# Tuning an antibody against a LuxR-type helix-turn-helix domain

An asparagine in a short loop between two helices lies at the centre of this site, on an HTH luxR-type domain-containing protein from Streptosporangiaceae. The binder is an antibody Fv. All structures and effects here are computed predictions, with no binding measurements behind them.

Target: MVDALRALFEALWARATPLRYPPGAVQVLRLASQGLCDETISRVLNLSVRTVRTRSAEAMSELGVQSRFQAGVEATRRGWL

Starting Fv: VH: QVQLQQSGPELVRPGASVKMSCKASGYTFDEYNMHWVKQRPGQALEWIGMIEADSGKTTLNQKFRGKATLNVDKSSNTAYMQLSSLTSEDSAVYYCARGGYGLAYWGQGTTLTVSS VL: DIQMTQSPASLSASVGETVTITCRASENVNKWLTWYQQKQGKSPQLLVYNANNLAEGVPSRFSGSGSGTQFSLKINSLQPEDFGGYFCQHFQRYPLTFGGGTKLEVK

A model of the two together, with the target as the first chain:
């Protein structure tokens, strides 16, 4: 009984933990996963090309991956996309 | 919270030049491109061009090459447009706009009147 | 340059009517089409982005549709505040051209 209540409390606590992904990086990654190049993403989001690349790199770093393909797969698994 | 505050109305003579400003606040200025749009009275919107605030790289509509020059001052979060060799055809309202998806945030417009 | 052709150029309607405005692109612009509203004497305001996504704060009586070269903006049950100018713009490639506009007037 007490163990079940403790487990429920810890599950609720885990759900209260904020998601740790950069929202602007998710925008960029979503478009990149659709096959768009950096110049197209820059035009569609109205970001500098440098900012597109920085946000893409931030997303890959947060996901712990080294390629856009891996980033698309991992972000999908995490529900970012 | 994103705000674009444009400079006041201008009354100038033909052949002169004018420089108008667009001061940005409420976001990271050098991450977003700044666009400029022309609208003559009762007419459609016309895209002049845009500038990347971090690099100063510009992309202009061919129609405005030699007419419009775009600049930014990152230290003051301000975009500038200079129009040269003014004629009556340049009398219009000029908007700055910051993108997102589409042009999501617009300044209030700067009215330019070119009068002989 | 990609040309954007709006129709009709002018439209008269009554409050409560449903209207549809169209925008045609001279080449494929995928879904990269944006709709703006502009009331007289005011700055344009974003209504729809990426063909069918409502901007924040836009009433649900507005809807966008289309892809490729043909796009529509539909306004259900017109309200008095809906009269004014409507413009499309593409983001497929530079220059980012606007349509010629549609003036929606009260009948």
């Amino acid at each position: 009984m007490v163990d079940a209540l403790r487990a429920l409390f810890e599950a609720l606590w885990a759900r209260a933990t904020p998601l740790r992904y950069p929202p602007g990086a998710v925008q960029v990654l979503r478009l990149a996963s659709q096959g768009l190049c950096d110049e197209t993403i820059s035009r569609v989001l109205n970001l500098s090309v440098r900012t597109v690349r920085t946000r893409s790199a931030e997303a890959m770093s947060e996901l712990g991956v080294q390629s856009r393909f891996q980033a698309g797969v991992e972000a999908t698994r995490r529900g970012w996309l | 919270q994103v705000q674009l505050q444009q400079s006041g109305p201008e009354l100038v003579r033909p052949g002169a030049s004018v420089k108008m400003s667009c001061k940005a606040s409420g976001y990271t200025f050098d991450e977003y491109n700044m666009h400029w749009v022309k609208q003559r009275p009762g007419q459609a919107l016309e895209w002049i061009g845009m500038i990347e605030a971090d690099s100063g790289k510009t992309t202009l509509n061919q129609k405005f090459r030699g007419k419009a020059t775009l600049n930014v001052d990152k230290s003051s979060n301000t975009a500038y447009m200079q129009l040269s060799s003014l004629t009556s055809e340049d009398s219009a309202v000029y908007y700055c706009a910051r993108g997102g998806y589409g042009l999501a945030y617009w300044g209030q417009g700067t009215t330019l009147t070119v009068s002989s | 340059d990609i040309q954007m052709t709006q129709s009709p150029a002018s439209l008269s309607a009554s409050v409560g009517e449903t209207v549809t405005i169209t925008c045609r692109a001279s080449e494929n612009v995928n879904k990269w089409l944006t709709w703006y509203q502009q009331k007289q004497g005011k700055s344009p305001q974003l209504l729809v982005y990426n063909a069918n996504n409502l901007a924040e704060g836009v009433p649900s009586r507005f809807s966008g549709s289309g892809s490729g070269t043909q796009f529509s903006l539909k306004i259900n049950s017109l309200q008095p505040e809906d009269f004014g100018g409507y413009f499309c713009q593409h983001f497929q490639r530079y220059p980012l051209t606007f349509g010629g506009g549609t003036k929606l007037e009260v009948k």

HC and LC mark heavy- and light-chain residues, numbered sequentially along each chain; unprefixed residues belong to the target. At the start, the HC loops surround that asparagine, N46, and its neighbours L47 and S48, while the LC meets R43 and V44 on the preceding helix. Each round is compared with the reference, the best design so far.

## HC Y101->L

What does HC Y101->L do to binding strength? It is predicted to fall, so the reference stands. The tyrosine, in CDR-H3, rests against V44 and L45. The smaller leucine may cover this nonpolar patch less well, but the variant has no reliable pose to show it.

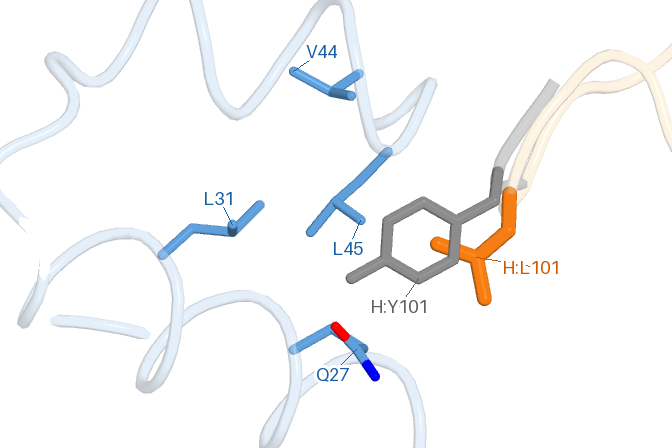
HC Y101->L near Q27, L31, V44 and L45, with the old side chain gray, the new one orange and the target blue. Each close-up shows one of several predicted models, with close polar atoms joined by dashes; the text goes by what most predictions agree on, which may be fewer bonds.

## HC Y101->L and LC Q92->G

Is HC Y101->L with LC Q92->G harmful or helpful? Helpful, the model says, and the pair enters the reference. HC L101 lies against Q27 instead of V44 and L45. LC G92, in CDR-L3, keeps its backbone hydrogen bond to R43, and LC F91 gains packing on R43 and N46. Since leucine alone fared worse, glycine makes the difference in this setting, perhaps by letting the loop settle closer.

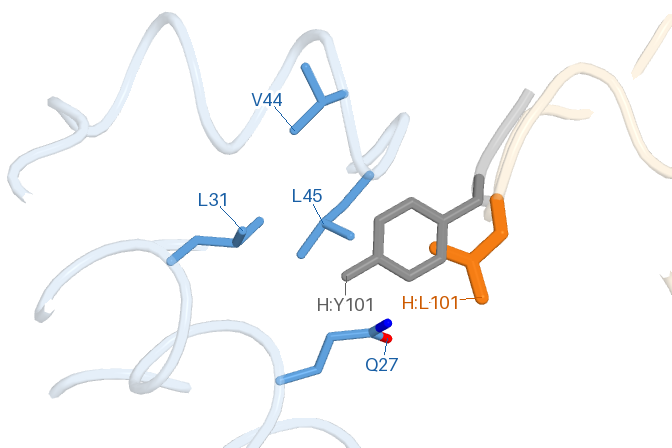
HC Y101->L with Q27, L31, V44 and L45.

## HC N33->D

Does the HC N33->D variant lose affinity? Yes, the predicted loss is large, and it is dropped. This CDR-H1 asparagine nestles against N46 and L47 and hydrogen-bonds to the backbone of N46, L47 and S48. The variant cannot be placed reliably. Aspartate lacks the amide's hydrogen-bond donor, and its charge probably sits poorly beside backbone carbonyls.

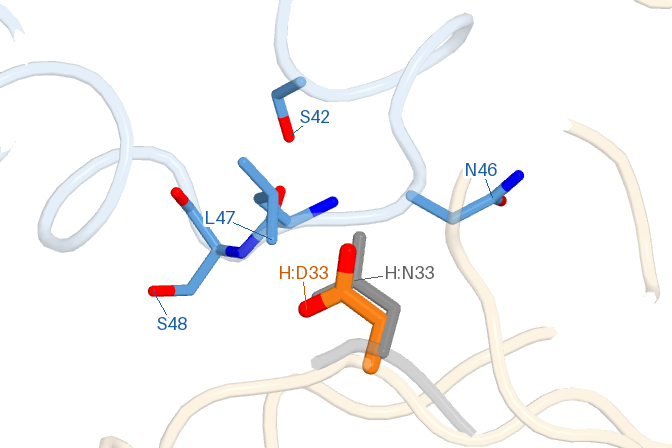
HC N33->D, overlaid on the earlier pose, with S42, N46, L47 and S48.

## HC E52->D

How does HC E52->D affect the favourability of binding? It goes up in the model, and the reference is updated. The shorter CDR-H2 acid still touches S48 and adds a hydrogen bond to the V49 backbone, suggesting a better-matched reach. HC D30 gains a backbone bond to S48 and a salt bridge with R50. HC N33 bonds to the S42 backbone, while it and HC D54 lose bonds to S48.

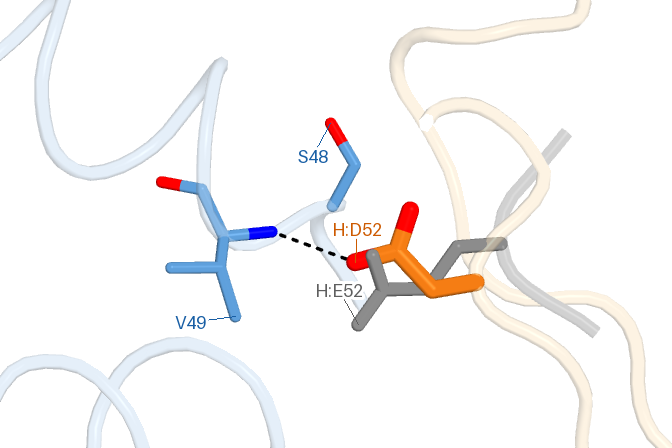
HC E52->D with S48 and V49.

## HC K57->S

What impact does HC K57->S have? Predicted binding strength is about the same, and the reference keeps lysine. Neither side chain at this CDR-H2 position makes lasting contact with the target, which likely explains the indifference.

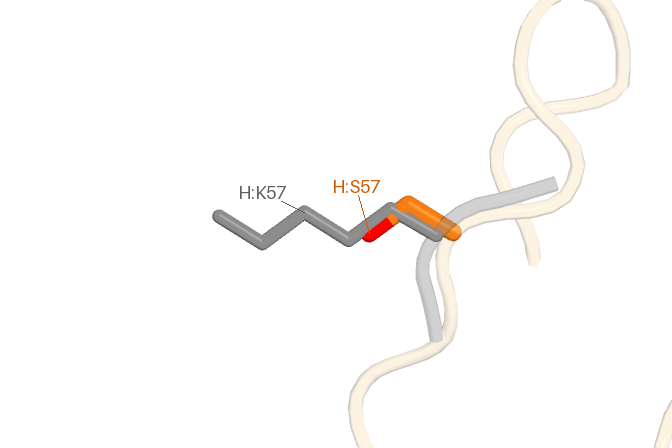
HC K57->S, with no target residue close enough to draw.

## LC F91->L

Does LC F91->L help or harm the complex? It is predicted to harm it and is set aside. The CDR-L3 backbone bond to R43 survives, but the phenylalanine's packing on R43 and N46 gives way to leucine on V44, while LC L96 meets R43. The branched side chain may fit less well, though the contacts leave the cause uncertain.

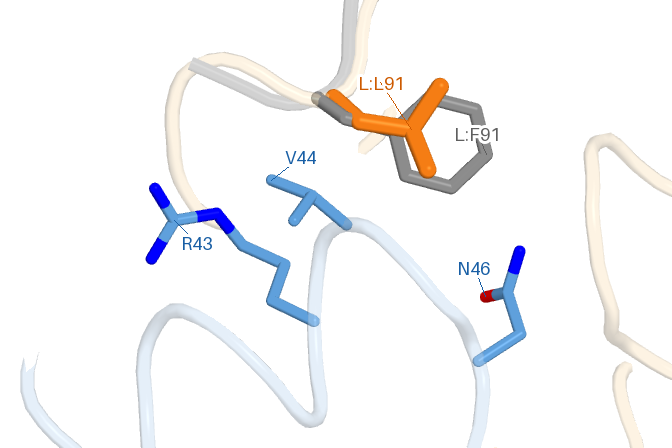
LC F91->L with R43, V44 and N46.

## HC D54->L

Does HC D54->L cost affinity? Yes, a great deal in the model, so aspartate stays. Leucine still touches R50 but cannot replace this CDR-H2 residue's salt bridge to it. HC D30 also loses its links to S48 and R50, and HC N33 its bond to the S42 backbone. Charge pairing seems to steady this whole edge.

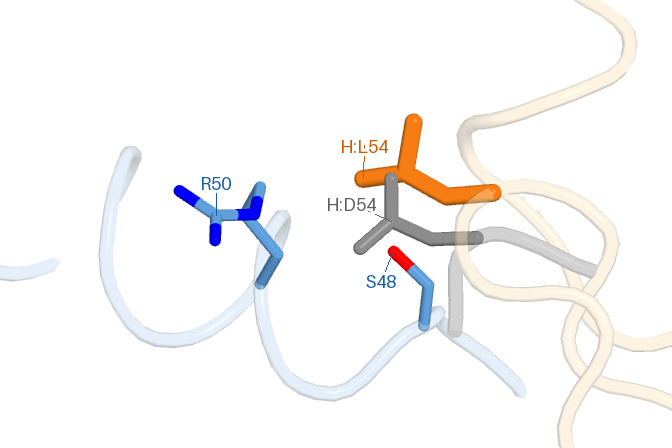
HC D54->L with S48 and R50.

## HC L103->H

Is binding more or less favourable with HC L103->H? More, as computed, and this becomes the reference. The CDR-H3 leucine only grazes N46 and histidine makes no steady contact, so the benefit is probably indirect, through loop shape. HC G99 replaces HC G100 in bonding to N46, and HC L101 reaches G24. HC N33 trades its bond to the S42 backbone for another to N46.

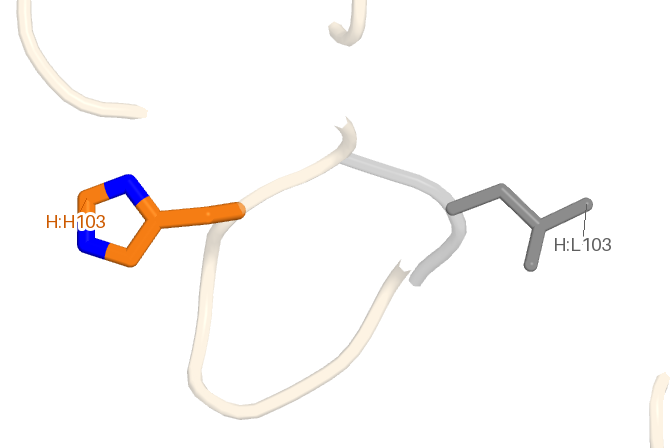
HC L103->H, with the old binder overlaid on the new pose and no target residue in range.

## HC G100->M and LC G92->L

What do HC G100->M and LC G92->L do to binding strength? It is predicted to drop sharply, and both glycines stay. HC M100 merely brushes L45, where glycine brushed N46 too, and LC L92 keeps the backbone bond to R43. LC W32 gains L36, but LC F91 loses its R43 bond and HC L101 leaves G24. Added bulk may distort either loop; the blame cannot be divided.

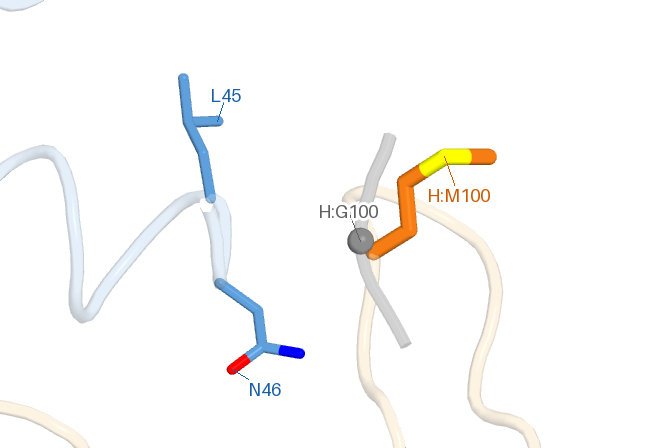
HC G100->M with L45 and N46.

## HC E31->F and HC H35->L

Are HC E31->F and HC H35->L harmful or helpful? Roughly neutral in the model, and neither is kept. In CDR-H1, phenylalanine gives up the R55 salt bridge, retains the backbone bond with S48 and swaps packing on T51 for a backbone bond. Leucine loses histidine's hydrogen bond to N46. New contacts, including HC L101 on L47 and LC L96 on R43, may compensate.

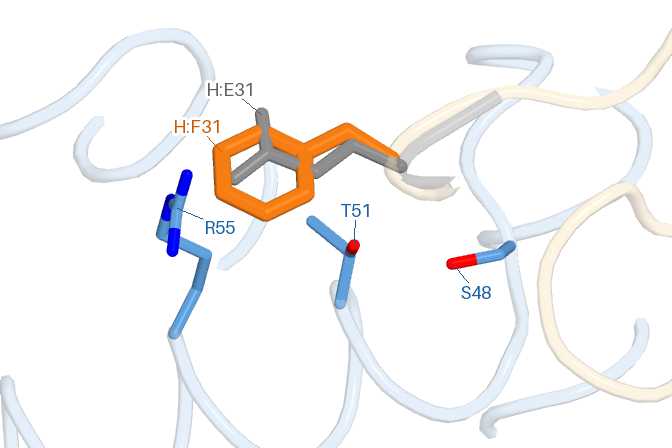
HC E31->F with S48, T51 and R55.

## HC Y32->N and LC R93->W

Does the variant with HC Y32->N and LC R93->W lose affinity? Yes, heavily by prediction, and it is discarded. In CDR-H1, the tyrosine's packing on L47 becomes a hydrogen bond to the N46 backbone, and HC L101 slips off G24. LC position 93 only skims R43 either way. The lost packing is a plausible cause, but the pair does not isolate it.

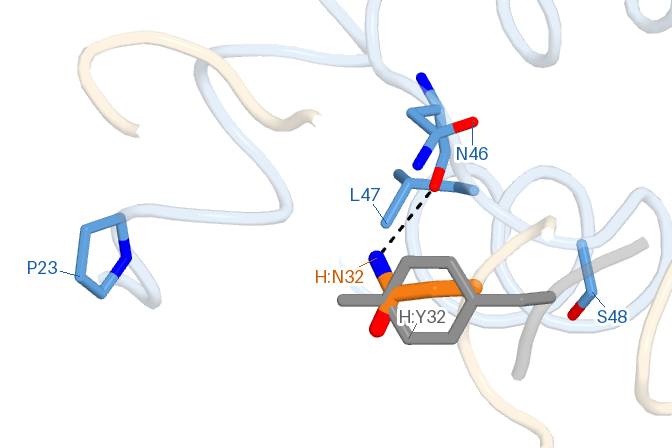
HC Y32->N with P23, N46, L47 and S48.

## HC Y32->T

How does favourability respond to HC Y32->T? It is predicted to go down, so tyrosine remains. Threonine makes only glancing contact with N46, L47 and S48. HC N33 loses its backbone-to-backbone bond with N46, and HC L101 loses G24. The broad ring apparently covers L47 in a way small polar side chains cannot.

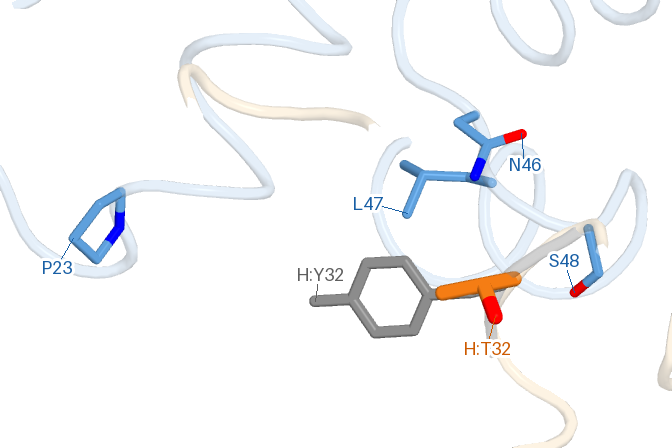
HC Y32->T with P23, N46, L47 and S48.

## HC D30->R

How does HC D30->R change binding strength? Very little in the model, and the reference is unchanged. This CDR-H1 residue now holds S48 only through its backbone, which arginine does equally, so reversing the charge seems to matter little.

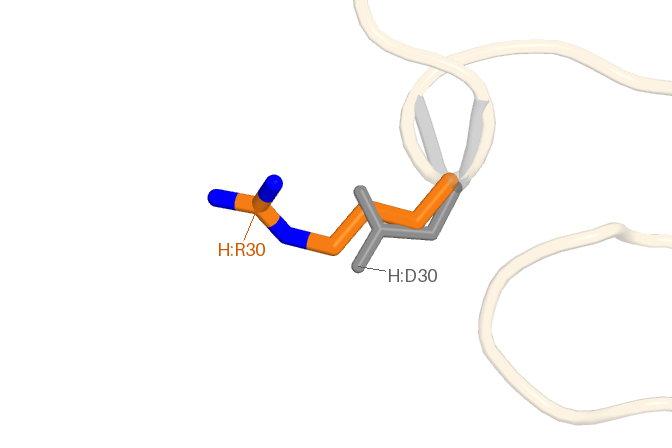
HC D30->R, with no target residue near enough to draw.

## LC Y94->E

Is LC Y94->E good or bad for the complex? Neither, by prediction, and it is not adopted. The CDR-L3 tyrosine leans on R43, whereas glutamate hardly reaches it and forms no salt bridge. An opposite charge nearby does not guarantee a pairing.

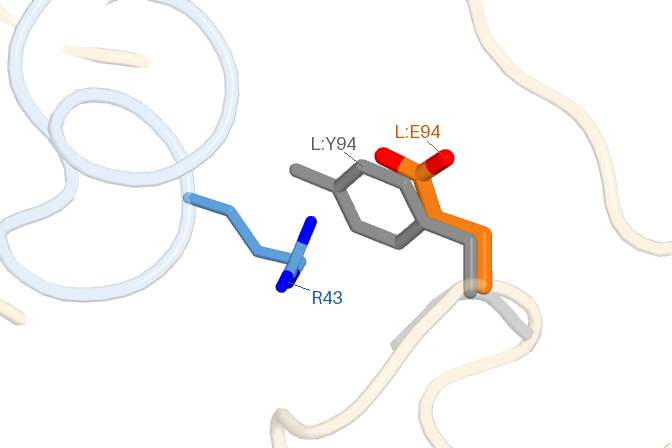
LC Y94->E with R43.

## LC R93->G

Does LC R93->G give up affinity? No, predicted affinity is preserved, though the reference stands. Arginine and glycine both just skirt R43, and HC N33 regains its bond to the S42 backbone. This CDR-L3 side chain appears dispensable.

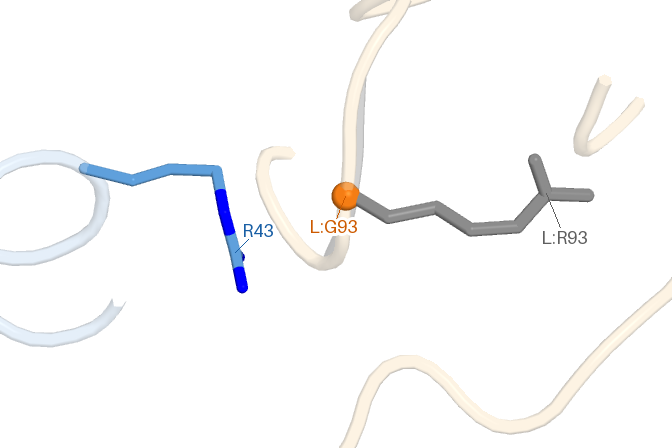
LC R93->G with R43.

## LC F91->Q

What happens to favourability with LC F91->Q? It is essentially unaffected in the model, and phenylalanine is retained. Glutamine loses the ring's current contact with V44 but keeps the backbone bond to R43, suggesting that an aromatic ring is optional here.

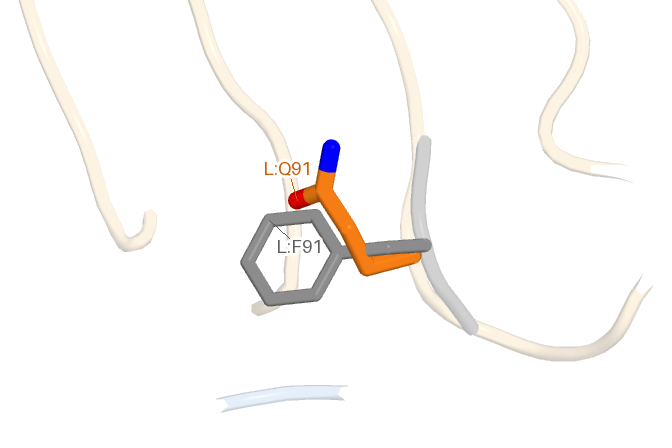
LC F91->Q, with the old binder overlaid on the new pose and no target residue in range.

## LC F91->Y

What effect does LC F91->Y have on binding strength? Little is predicted, leaving the reference as it is. Tyrosine reproduces both the R43 backbone bond and the V44 packing, and its hydroxyl finds no new partner on the target.

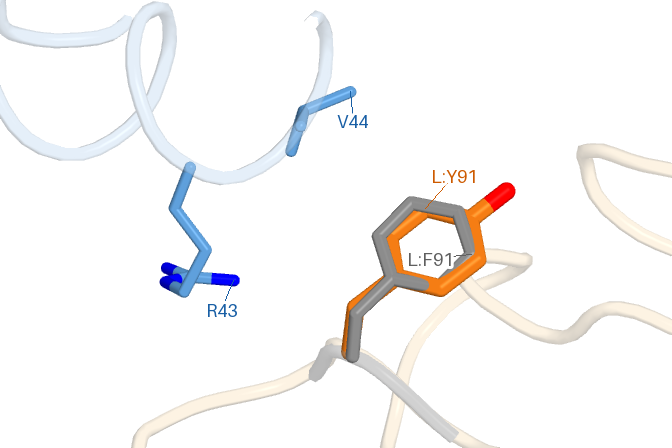
LC F91->Y with R43 and V44.

## LC F91->P

Does LC F91->P harm or help? The model finds it harmful, and it is left out. The R43 bond and V44 packing disappear, leaving a faint touch on R43, and HC L101 loses G24. Proline's constrained backbone probably reshapes the loop. That bond cannot be the whole story, since leucine kept it and also fared worse, albeit against an earlier reference.

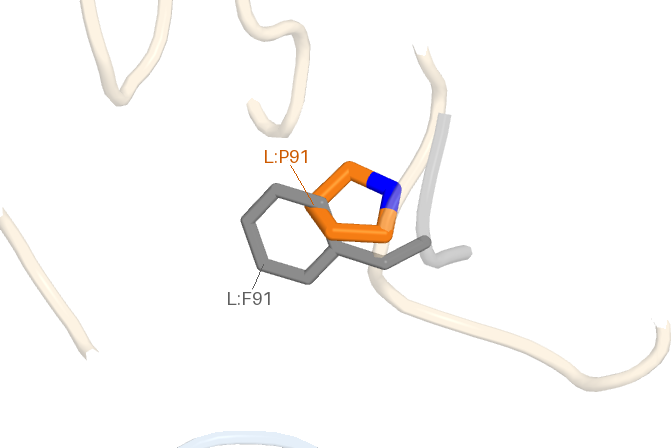
LC F91->P, with the old binder overlaid on the new pose and no target residue in range.

## What this target wants

The best design carries HC E52->D, HC Y101->L, HC L103->H and LC Q92->G. It is predicted to bind far better than the start, with a confidently modelled interface.

Final Fv: VH: QVQLQQSGPELVRPGASVKMSCKASGYTFDEYNMHWVKQRPGQALEWIGMIDADSGKTTLNQKFRGKATLNVDKSSNTAYMQLSSLTSEDSAVYYCARGGLGHAYWGQGTTLTVSS VL: DIQMTQSPASLSASVGETVTITCRASENVNKWLTWYQQKQGKSPQLLVYNANNLAEGVPSRFSGSGSGTQFSLKINSLQPEDFGGYFCQHFGRYPLTFGGGTKLEVK

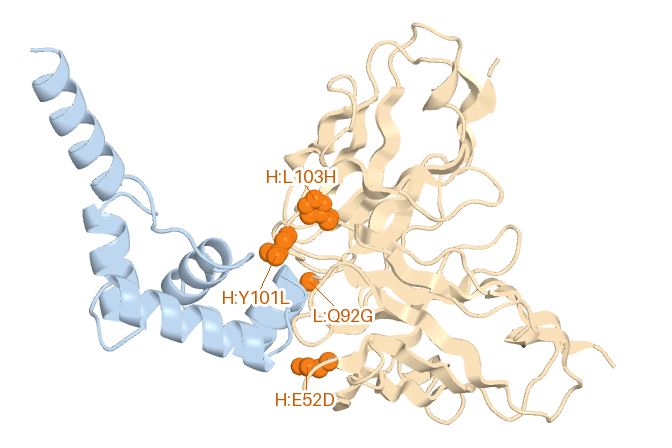
The final complex, with the target pale blue, the binder pale orange and the changed side chains as orange spheres.

The predictions favor a close, hydrogen-bonded grip on the N46 to S48 loop, with a neutral amide at HC 33 and a broad ring at HC 32 over L47. Beyond it, they favor aspartates at HC 52, for the V49 backbone, and HC 54, for R50. Leucine at HC 101 covers P23, G24, Q27 and L45, but succeeds only in company with LC G92, while histidine at HC 103 seems to help indirectly.

R43 is held largely by the backbone of LC 91 and 92, with phenylalanine, tyrosine or glutamine acceptable at LC 91. HC 30, HC 57, LC 93 and LC 94 each tolerate a very different side chain. The model disfavors an acid at HC 33, small polar residues at HC 32, leucine at HC 54, leucine or proline at LC 91, and enlarging HC G100 and LC G92 together.